# An antibody Fv against a Photorhabdus tail fiber domain

The target was the gp53-like C-terminal domain of a putative tail fiber protein from Photorhabdus khanii.

Target sequence: MAYNGTANISIPVSNLGVYSKAEVDSRVNAKGNKNTANRSANGWWECGDTNLIIQWVRVQAGRQTWSKVTYPFAFKAHVLGYVASMASVSTGTGHTVVRNVTLSSFEYQAGTASNDETPFVHIMFWGQ

Starting Fv: VH: EVQLVESGGGLVKPGGSLKLSCTASGFTFSDYSMSWVRQTPEKRLEWVAFISADSSYTYYPDTVKGRFTISRDNAENTLYLQMSSLKSEDTAIYYCARINQNVFDYWGLGTTLTVSS VL: DIQMTQSPSSLSASLGGRVTITCKASQDIEELLAWYQHKPGKGPRLLIHYASNLQPGIPSRFSGSGSGRDYSFSISNLEPEDVATYYCLQHLNRRSFGAGTKLELK

Modelled complex:
């Protein structure tokens, strides 16, 4: 019933054209979990609803050597893909190869035409 | 388990020569660049030699260039450091170190070289 | 060559306390800096690389930070096993170490 003056009143939600507390709570509870992340230079993002994980690392090109790297966040089920890009290089040429990709680690070899140049390589992985 | 075991240290007179060895196990030795790093009596750490996994590239700082030669035998999982024209300043503990991500991620226990009259 | 200036050369601190060690590079090293622990009779132990990335198995009471030329390393909640000499290493161009910091407990 509507109320006027000094006492509290209760107005049915249907009279206002809005959702009730129960309807709002139900709609909120049907949504998936919030996403989580570590937003650092070597970081990750996890979709709370689907558990898709995207993560990124910045590594240094090496001189004709393999290096093993642990991800910032271990994948739980599988690695679906990855891409790598070498940062600024003075020679304009470089390579990055990745191997032995597991749920927790990978190996890379990256270099340029110059043995003295060790630019950063950015590698992004996605999976669940 | 990664293991690096140095050997060949000893007492040598100035102008002498000595060859150090490092035997590696617990990893695929031929995949990794390697280095020698020394600790002086003053407790300073100095990088003294680098060799790439396939031996196609080596590097020495000016303090040892021309006197030290790094080499490796990938079939025997062994790293070497040939030192010649030794000076008293070369007295140090010499460590074998594996390169991972351009840093030294595993080291041996070291072998001691003393250069003294 | 890139020079690394490490401070202090030695320090004493109480069990459970916190210490901070610094390294300053002669040029910007783009966070390509590692921290090592060295105890007599053993090889150095890699603690941190890329200025702040803790190696697997290293306790979280060790931390690193910094950018450009200026870098810091801290140990909180000091324990007896932390008695050691600590070194920074730059690996942007070649490799050069700081002079080291000897840590003792009071």
């Amino acid at each position: 019933m509507a109320y006027n003056g000094t006492a509290n009143i209760s107005i049915p939600v249907s009279n206002l054209g809005v959702y009730s507390k129960a309807e709002v709570d139900s709609r909120v509870n049907a949504k998936g979990n919030k996403n989580t992340a570590n937003r650092s230079a070597n970081g990750w993002w996890e979709c709370g609803d689907t558990n898709l994980i995207i993560q990124w690392v910045r590594v240094q090109a090496g001189r004709q050597t393999w290096s093993k790297v642990t991800y910032p966040f271990a994948f739980k089920a599988h690695v679906l893909g990855y891409v790598a890009s070498m940062a600024s290089v003075s020679t304009g040429t470089g390579h990055t190869v990745v191997r032995n990709v597991t749920l927790s680690s990978f190996e890379y070899q990256a270099g340029t035409a110059s043995n003295d140049e060790t630019p950063f390589v950015h590698i992004m992985f996605w999976g669940q | 388990e990664v293991q690096l075991v140095e050997s060949g240290g000893g007492l040598v007179k100035p102008g002498g020569s000595l060859k150090l060895s490092c035997t590696a196990s617990g990893f695929t030795f031929s995949d990794y660049s390697m280095s020698w790093v020394r600790q002086t009596p003053e407790k300073r750490l100095e990088w003294v030699a680098f060799i790439s996994a396939d031996s196609s590239y080596t590097y020495y700082p000016d303090t040892v260039k021309g006197r030290f030669t790094i080499s490796r035998d990938n079939a025997e999982n062994t790293l070497y450091l040939q030192m010649s024209s030794l000076k008293s300043e070369d007295t140090a503990i010499y460590y074998c170190a594996r390169i991972n991500q351009n840093v030294f991620d595993y080291w041996g226990l070291g072998t001691t070289l003393t250069v003294s009259s | 060559d890139i020079q690394m200036t490490q401070s202090p050369s030695s320090l004493s601190a109480s069990l459970g306390g916190r210490v901070t060690i610094t390294c300053k590079a002669s040029q910007d090293i783009e966070e390509l800096l590692a921290w090592y622990q060295h105890k007599p009779g053993k090889g150095p132990r890699l603690l941190i690389h890329y200025a702040s990335n803790l190696q697997p198995g290293i306790p979280s009471r060790f931390s690193g930070s910094g950018s450009g030329r200026d870098y810091s390393f801290s140990i909180s909640n000091l324990e007896p096993e932390d008695v050691a000499t600590y070194y920074c290493l730059q690996h942007l161009n070649r490799r050069s170490f700081g002079a080291g910091t000897k840590l003792e407990l009071k």

The site centered on R58 to V69, a loop with its flanking strands, with R99 and the stretch from N115 to F120 alongside. Binder residues are marked HC (heavy chain) or LC (light chain), unmarked residues are the target's, and numbering is sequential along each chain. All structures and binding effects were computed, not measured. Each candidate was built on the best design so far, the reference.

## CDR-H1 and the loops around Q60

The first candidate carried HC Y32->I, replacing a tyrosine that only grazed T65, W66 and K68. Predicted binding improved, and this became the reference. The isoleucine still just brushed T65 and W66, so the contacts did not explain the gain.

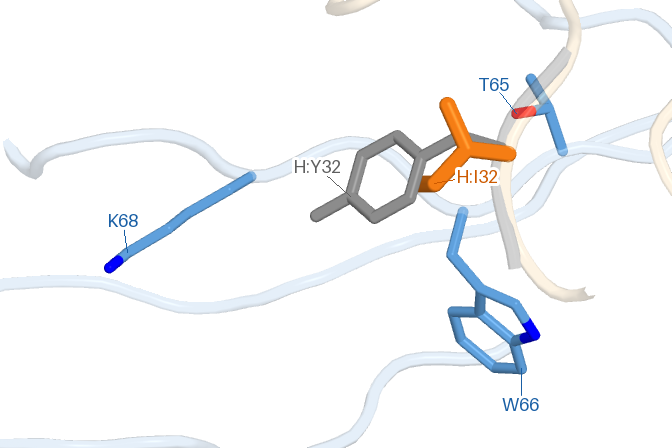
HC Y32->I beside T65, W66 and K68, with the old side chain gray, the new one orange and target residues blue. Each close-up shows one of several predicted models, with close polar atoms joined by dashes; the text goes by what most predictions agree on, which may be fewer bonds.

HC N102->I replaced an asparagine that lay against Q60 and hydrogen-bonded to it and to the Q60 and A61 backbone. Following this change, the Fv was predicted to bind much more weakly. Isoleucine rested on Q60 and G62, but probably left their polar surroundings without a partner.

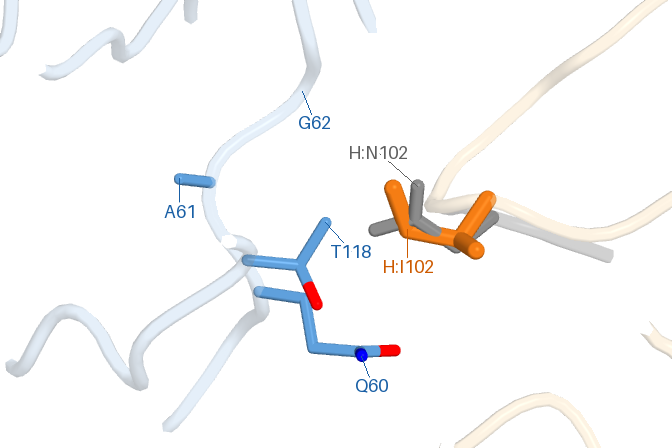
HC N102->I with Q60, A61, G62 and T118.

LC H91 in CDR-L3 hydrogen-bonded to Q60 through both backbone and side chain. LC H91->N left the modelled Fv binding far less tightly, with no reliable placement on the target. Asparagine is also polar, so histidine's reach or shape may have mattered.

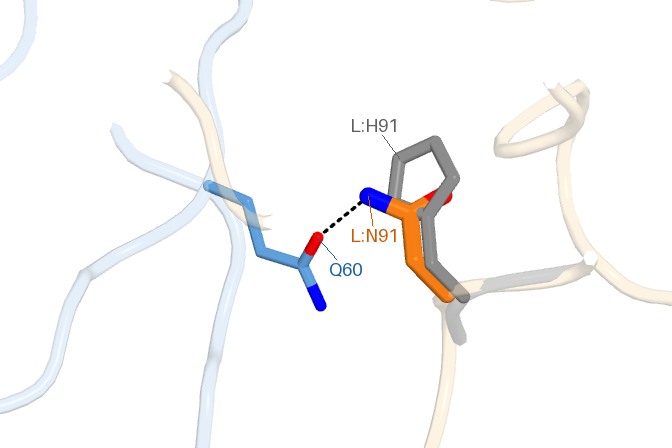
LC H91->N next to Q60.

HC D31->V removed an aspartate that formed a salt bridge with R99, leaned on W66 and made backbone hydrogen bonds to T65 and W66. The predicted direction for binding was steeply downward. No convincing complex emerged, plausibly because valine could not pair with the arginine's charge.

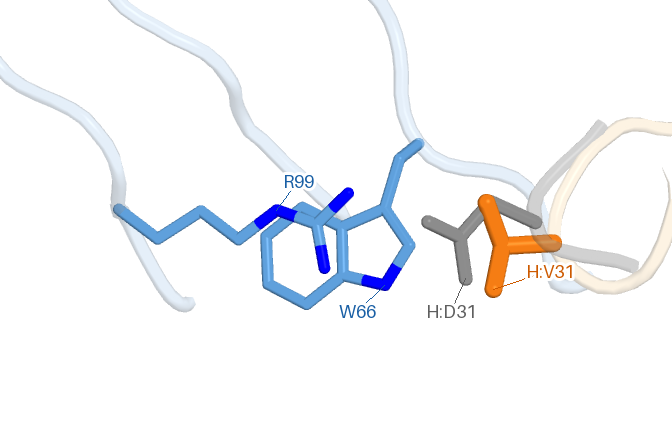
HC D31->V near W66 and R99, overlaid on the reference pose.

## The heavy chain along R63 to W66

HC D31->T/F50->Y/Y57->S changed that aspartate again, along with HC F50, which lay on R63, and HC Y57, which covered R63 and N115 and hydrogen-bonded to D116. Predicted engagement faded sharply, and the binding position was unresolved. Losing the charge or the tyrosine ring could have contributed, but the changes were not separable.

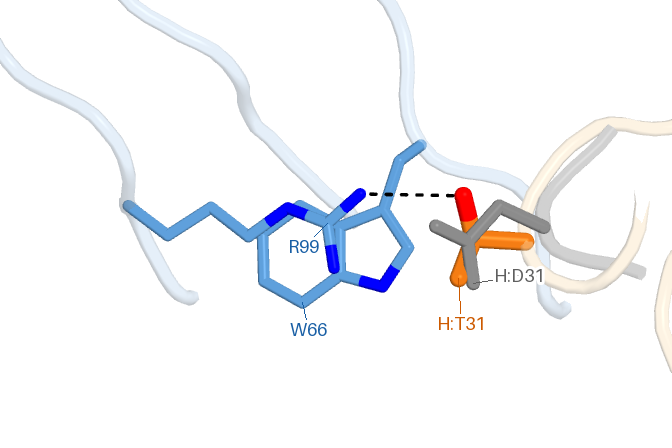
HC D31->T with W66 and R99.

Next came HC I32->F, where the isoleucine made only glancing contact with T65 and W66. The computed outcome was a large decline. The ring touched them just as lightly, but HC S33 and HC F50 lost their hold on R63, and HC D31 came near the like-charged E107. New contacts with Q64 and K68 did not compensate. Since tyrosine also trailed isoleucine, an aromatic ring here may have shifted the loop unfavorably.

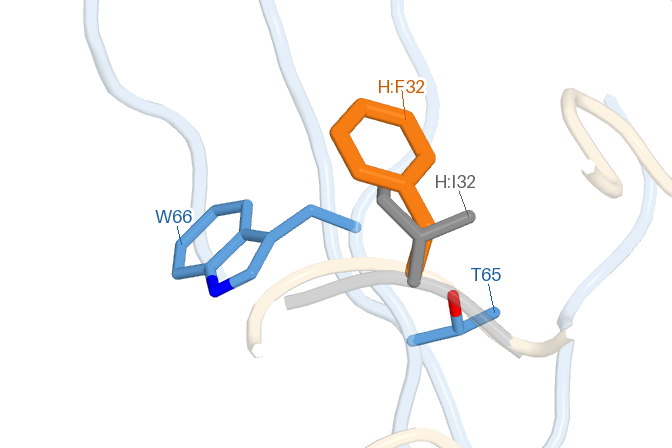
HC I32->F beside T65 and W66.

## The light-chain edge and CDR-H2

In LC E30->R/Y50->K/L92->F, the original glutamate lay on F120, the tyrosine skimmed R58, and the leucine skimmed Q60 and T118. This candidate was predicted to bind much more weakly and could not be placed with confidence. Added positive charge near R58 or added bulk might have been responsible, but no single change could be blamed.

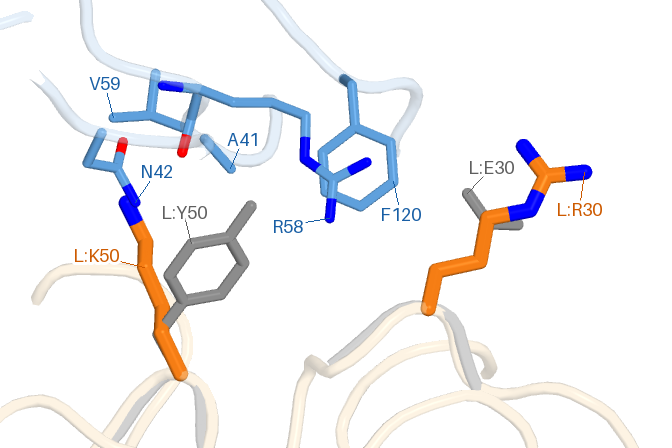
LC Y50->K/E30->R with R58, V59 and F120, overlaid on the reference pose.

HC D31->Q/S56->N with LC Y50->Q altered the partner of R99 and residues that lightly touched Q64 and R58, respectively. Together they left the Fv binding less tightly in the prediction. HC Q31 kept its contacts with W66 but offered R99 a neutral hydrogen bond in place of the salt bridge, one possible cause. HC N56 found no lasting partner and LC Q50 only grazed R58 to Q60, while HC Y57 settled against Q64.

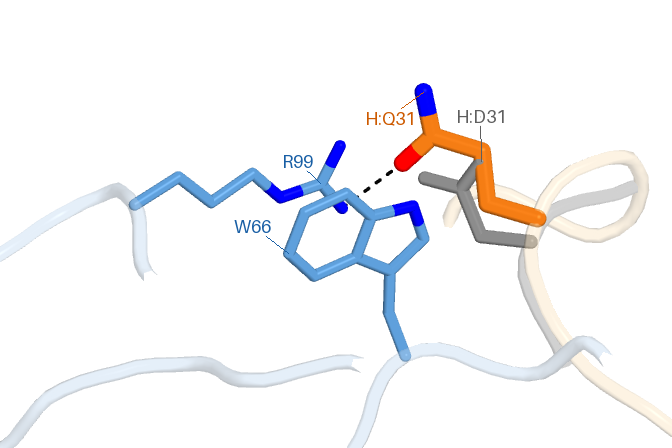
HC D31->Q with W66 and R99.

HC S52->L/A53->P came with LC L92->E. The serine had brushed R63 and Q64, the alanine shared a backbone hydrogen bond with Q64, and the leucine had brushed Q60 and T118. Predicted binding moved upward, and the reference took all three changes. HC L52 now lay against R63 and HC P53 against Q64 and T65, while LC E92 stayed marginal. Closer nonpolar packing may have outweighed the hydrogen bonds lost at HC 53 and between HC S33 and the R63 backbone, though no change was tested alone.

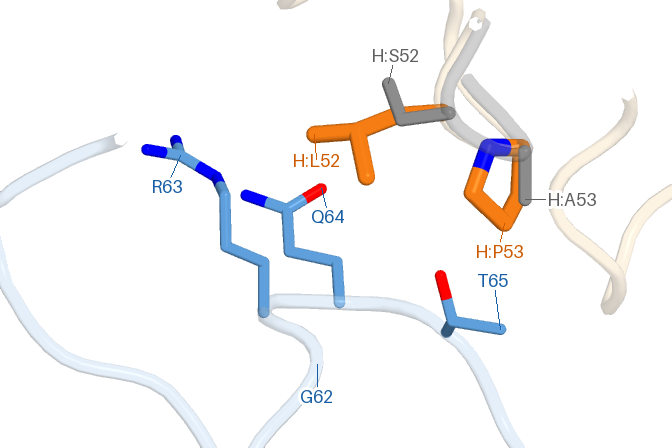
HC S52->L/A53->P along G62, R63, Q64 and T65.

## The flanks at F120, R99 and K68

LC L32->S shortened a leucine that sat against Q60 and F120. Modelled engagement fell off markedly. Serine scarcely reached either residue, and LC Y50 lost its packing on R58, although the LC E92 backbone gained a hydrogen bond to Q60. Leucine's nonpolar bulk had probably filled the space beside the F120 ring.

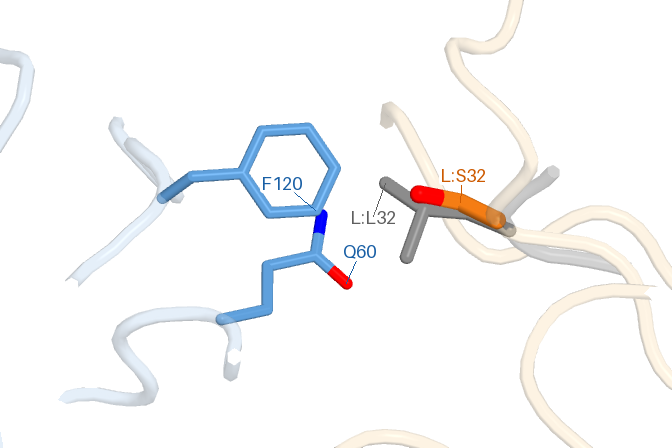
LC L32->S with Q60 and F120.

HC D31->Y returned to the aspartate that contacted W66 and paired with R99. The predicted result was a large decline. Tyrosine kept the W66 contacts, made a backbone hydrogen bond to T65 and lay against R99, but the salt bridge was gone. Every replacement tried here had removed the negative charge, which suggested that packing was no substitute for it.

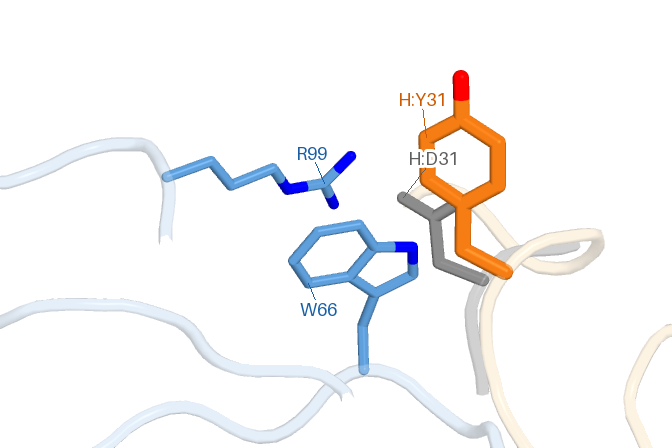
HC D31->Y with W66 and R99.

HC L52->S/N100->Q with LC R94->H replaced the leucine on R63, an asparagine that lay on S67 and hydrogen-bonded to the K68 backbone, and an arginine salt-bridged to D116. Afterwards the Fv was expected to bind far more weakly, and no dependable pose was found. Each change put an existing contact at risk, so the cause remained open.

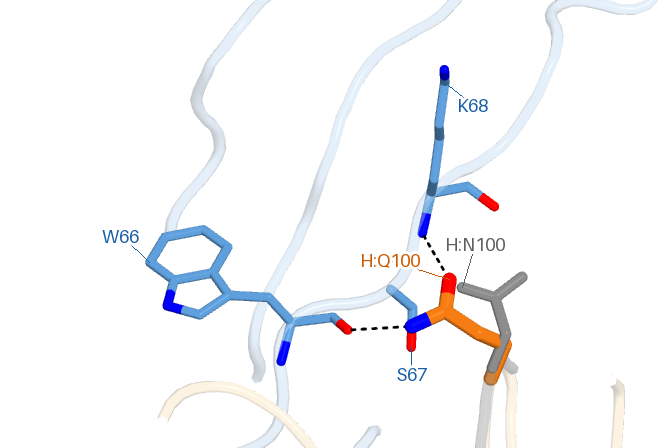
HC N100->Q near W66, S67 and K68.

LC E30->R was then tried alone. The glutamate lay on F120, with a backbone hydrogen bond to R58. The change left the Fv binding more tightly in the prediction and entered the reference. Arginine stayed on F120 and hydrogen-bonded to the side chain and backbone of T118, although the R58 bond and LC Y50's packing on R58 were lost. Its length and donor groups probably suited this edge. The earlier triple LC candidate may therefore have suffered from its other changes, though its background differed.

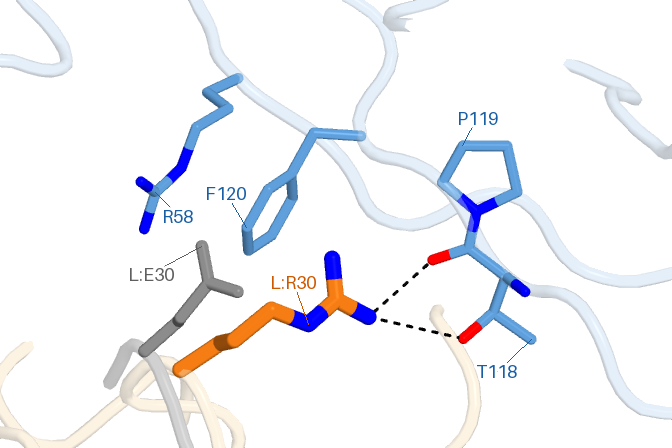
LC E30->R with R58, T118, P119 and F120.

HC Q101->V replaced a glutamine that rested on V69 and hydrogen-bonded to the K68 backbone and, through its own backbone, to S67. Predicted binding went sharply downward, without a trustworthy pose. Short, branched valine could not supply the bond to K68, a likely reason.

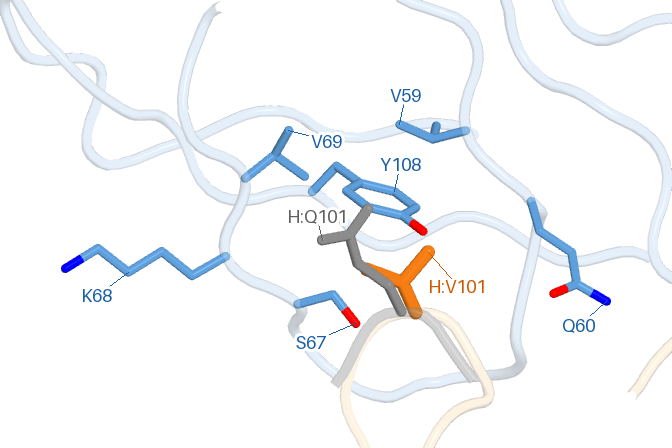
HC Q101->V near S67, K68 and V69, overlaid on the reference pose.

## The final interface

The best design combined HC Y32->I/S52->L/A53->P with LC E30->R/L92->E. It was predicted to bind far better than the starting Fv, with moderate confidence in the modelled interface.

Final Fv: VH: EVQLVESGGGLVKPGGSLKLSCTASGFTFSDISMSWVRQTPEKRLEWVAFILPDSSYTYYPDTVKGRFTISRDNAENTLYLQMSSLKSEDTAIYYCARINQNVFDYWGLGTTLTVSS VL: DIQMTQSPSSLSASLGGRVTITCKASQDIRELLAWYQHKPGKGPRLLIHYASNLQPGIPSRFSGSGSGRDYSFSISNLEPEDVATYYCLQHENRRSFGAGTKLELK

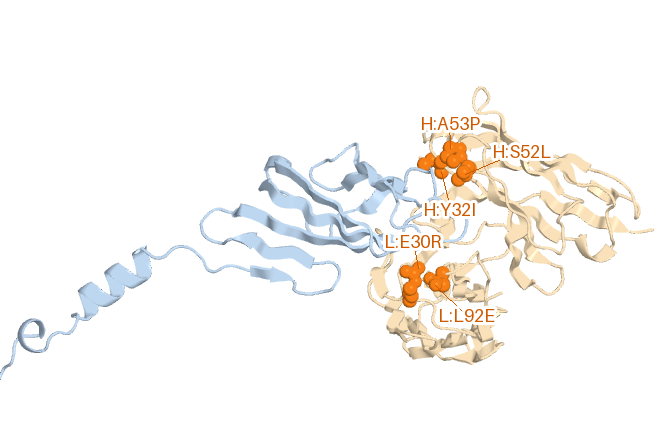
The final complex, target pale blue and binder pale orange, with side chains that differ from the start as orange spheres.

The predictions favored a precise polar core: HC N102 and LC H91 hydrogen-bonding around Q60, HC Q101 reaching the K68 backbone, and acidic HC D31 opposite R99. Around it, they favored a nonpolar LC L32 against F120, a long hydrogen-bond donor such as LC R30 toward T118, and an aliphatic HC I32 beside W66. HC L52 and HC P53 along R63 to T65 had support only as part of a combination. The salt bridges from LC E31 to R58 and LC R94 to D116 persisted, but were never tested alone. The predictions argued against an aromatic ring at HC 32, a neutral HC 31, a small polar LC 32, and trading the core's hydrogen bonds for hydrophobic contact.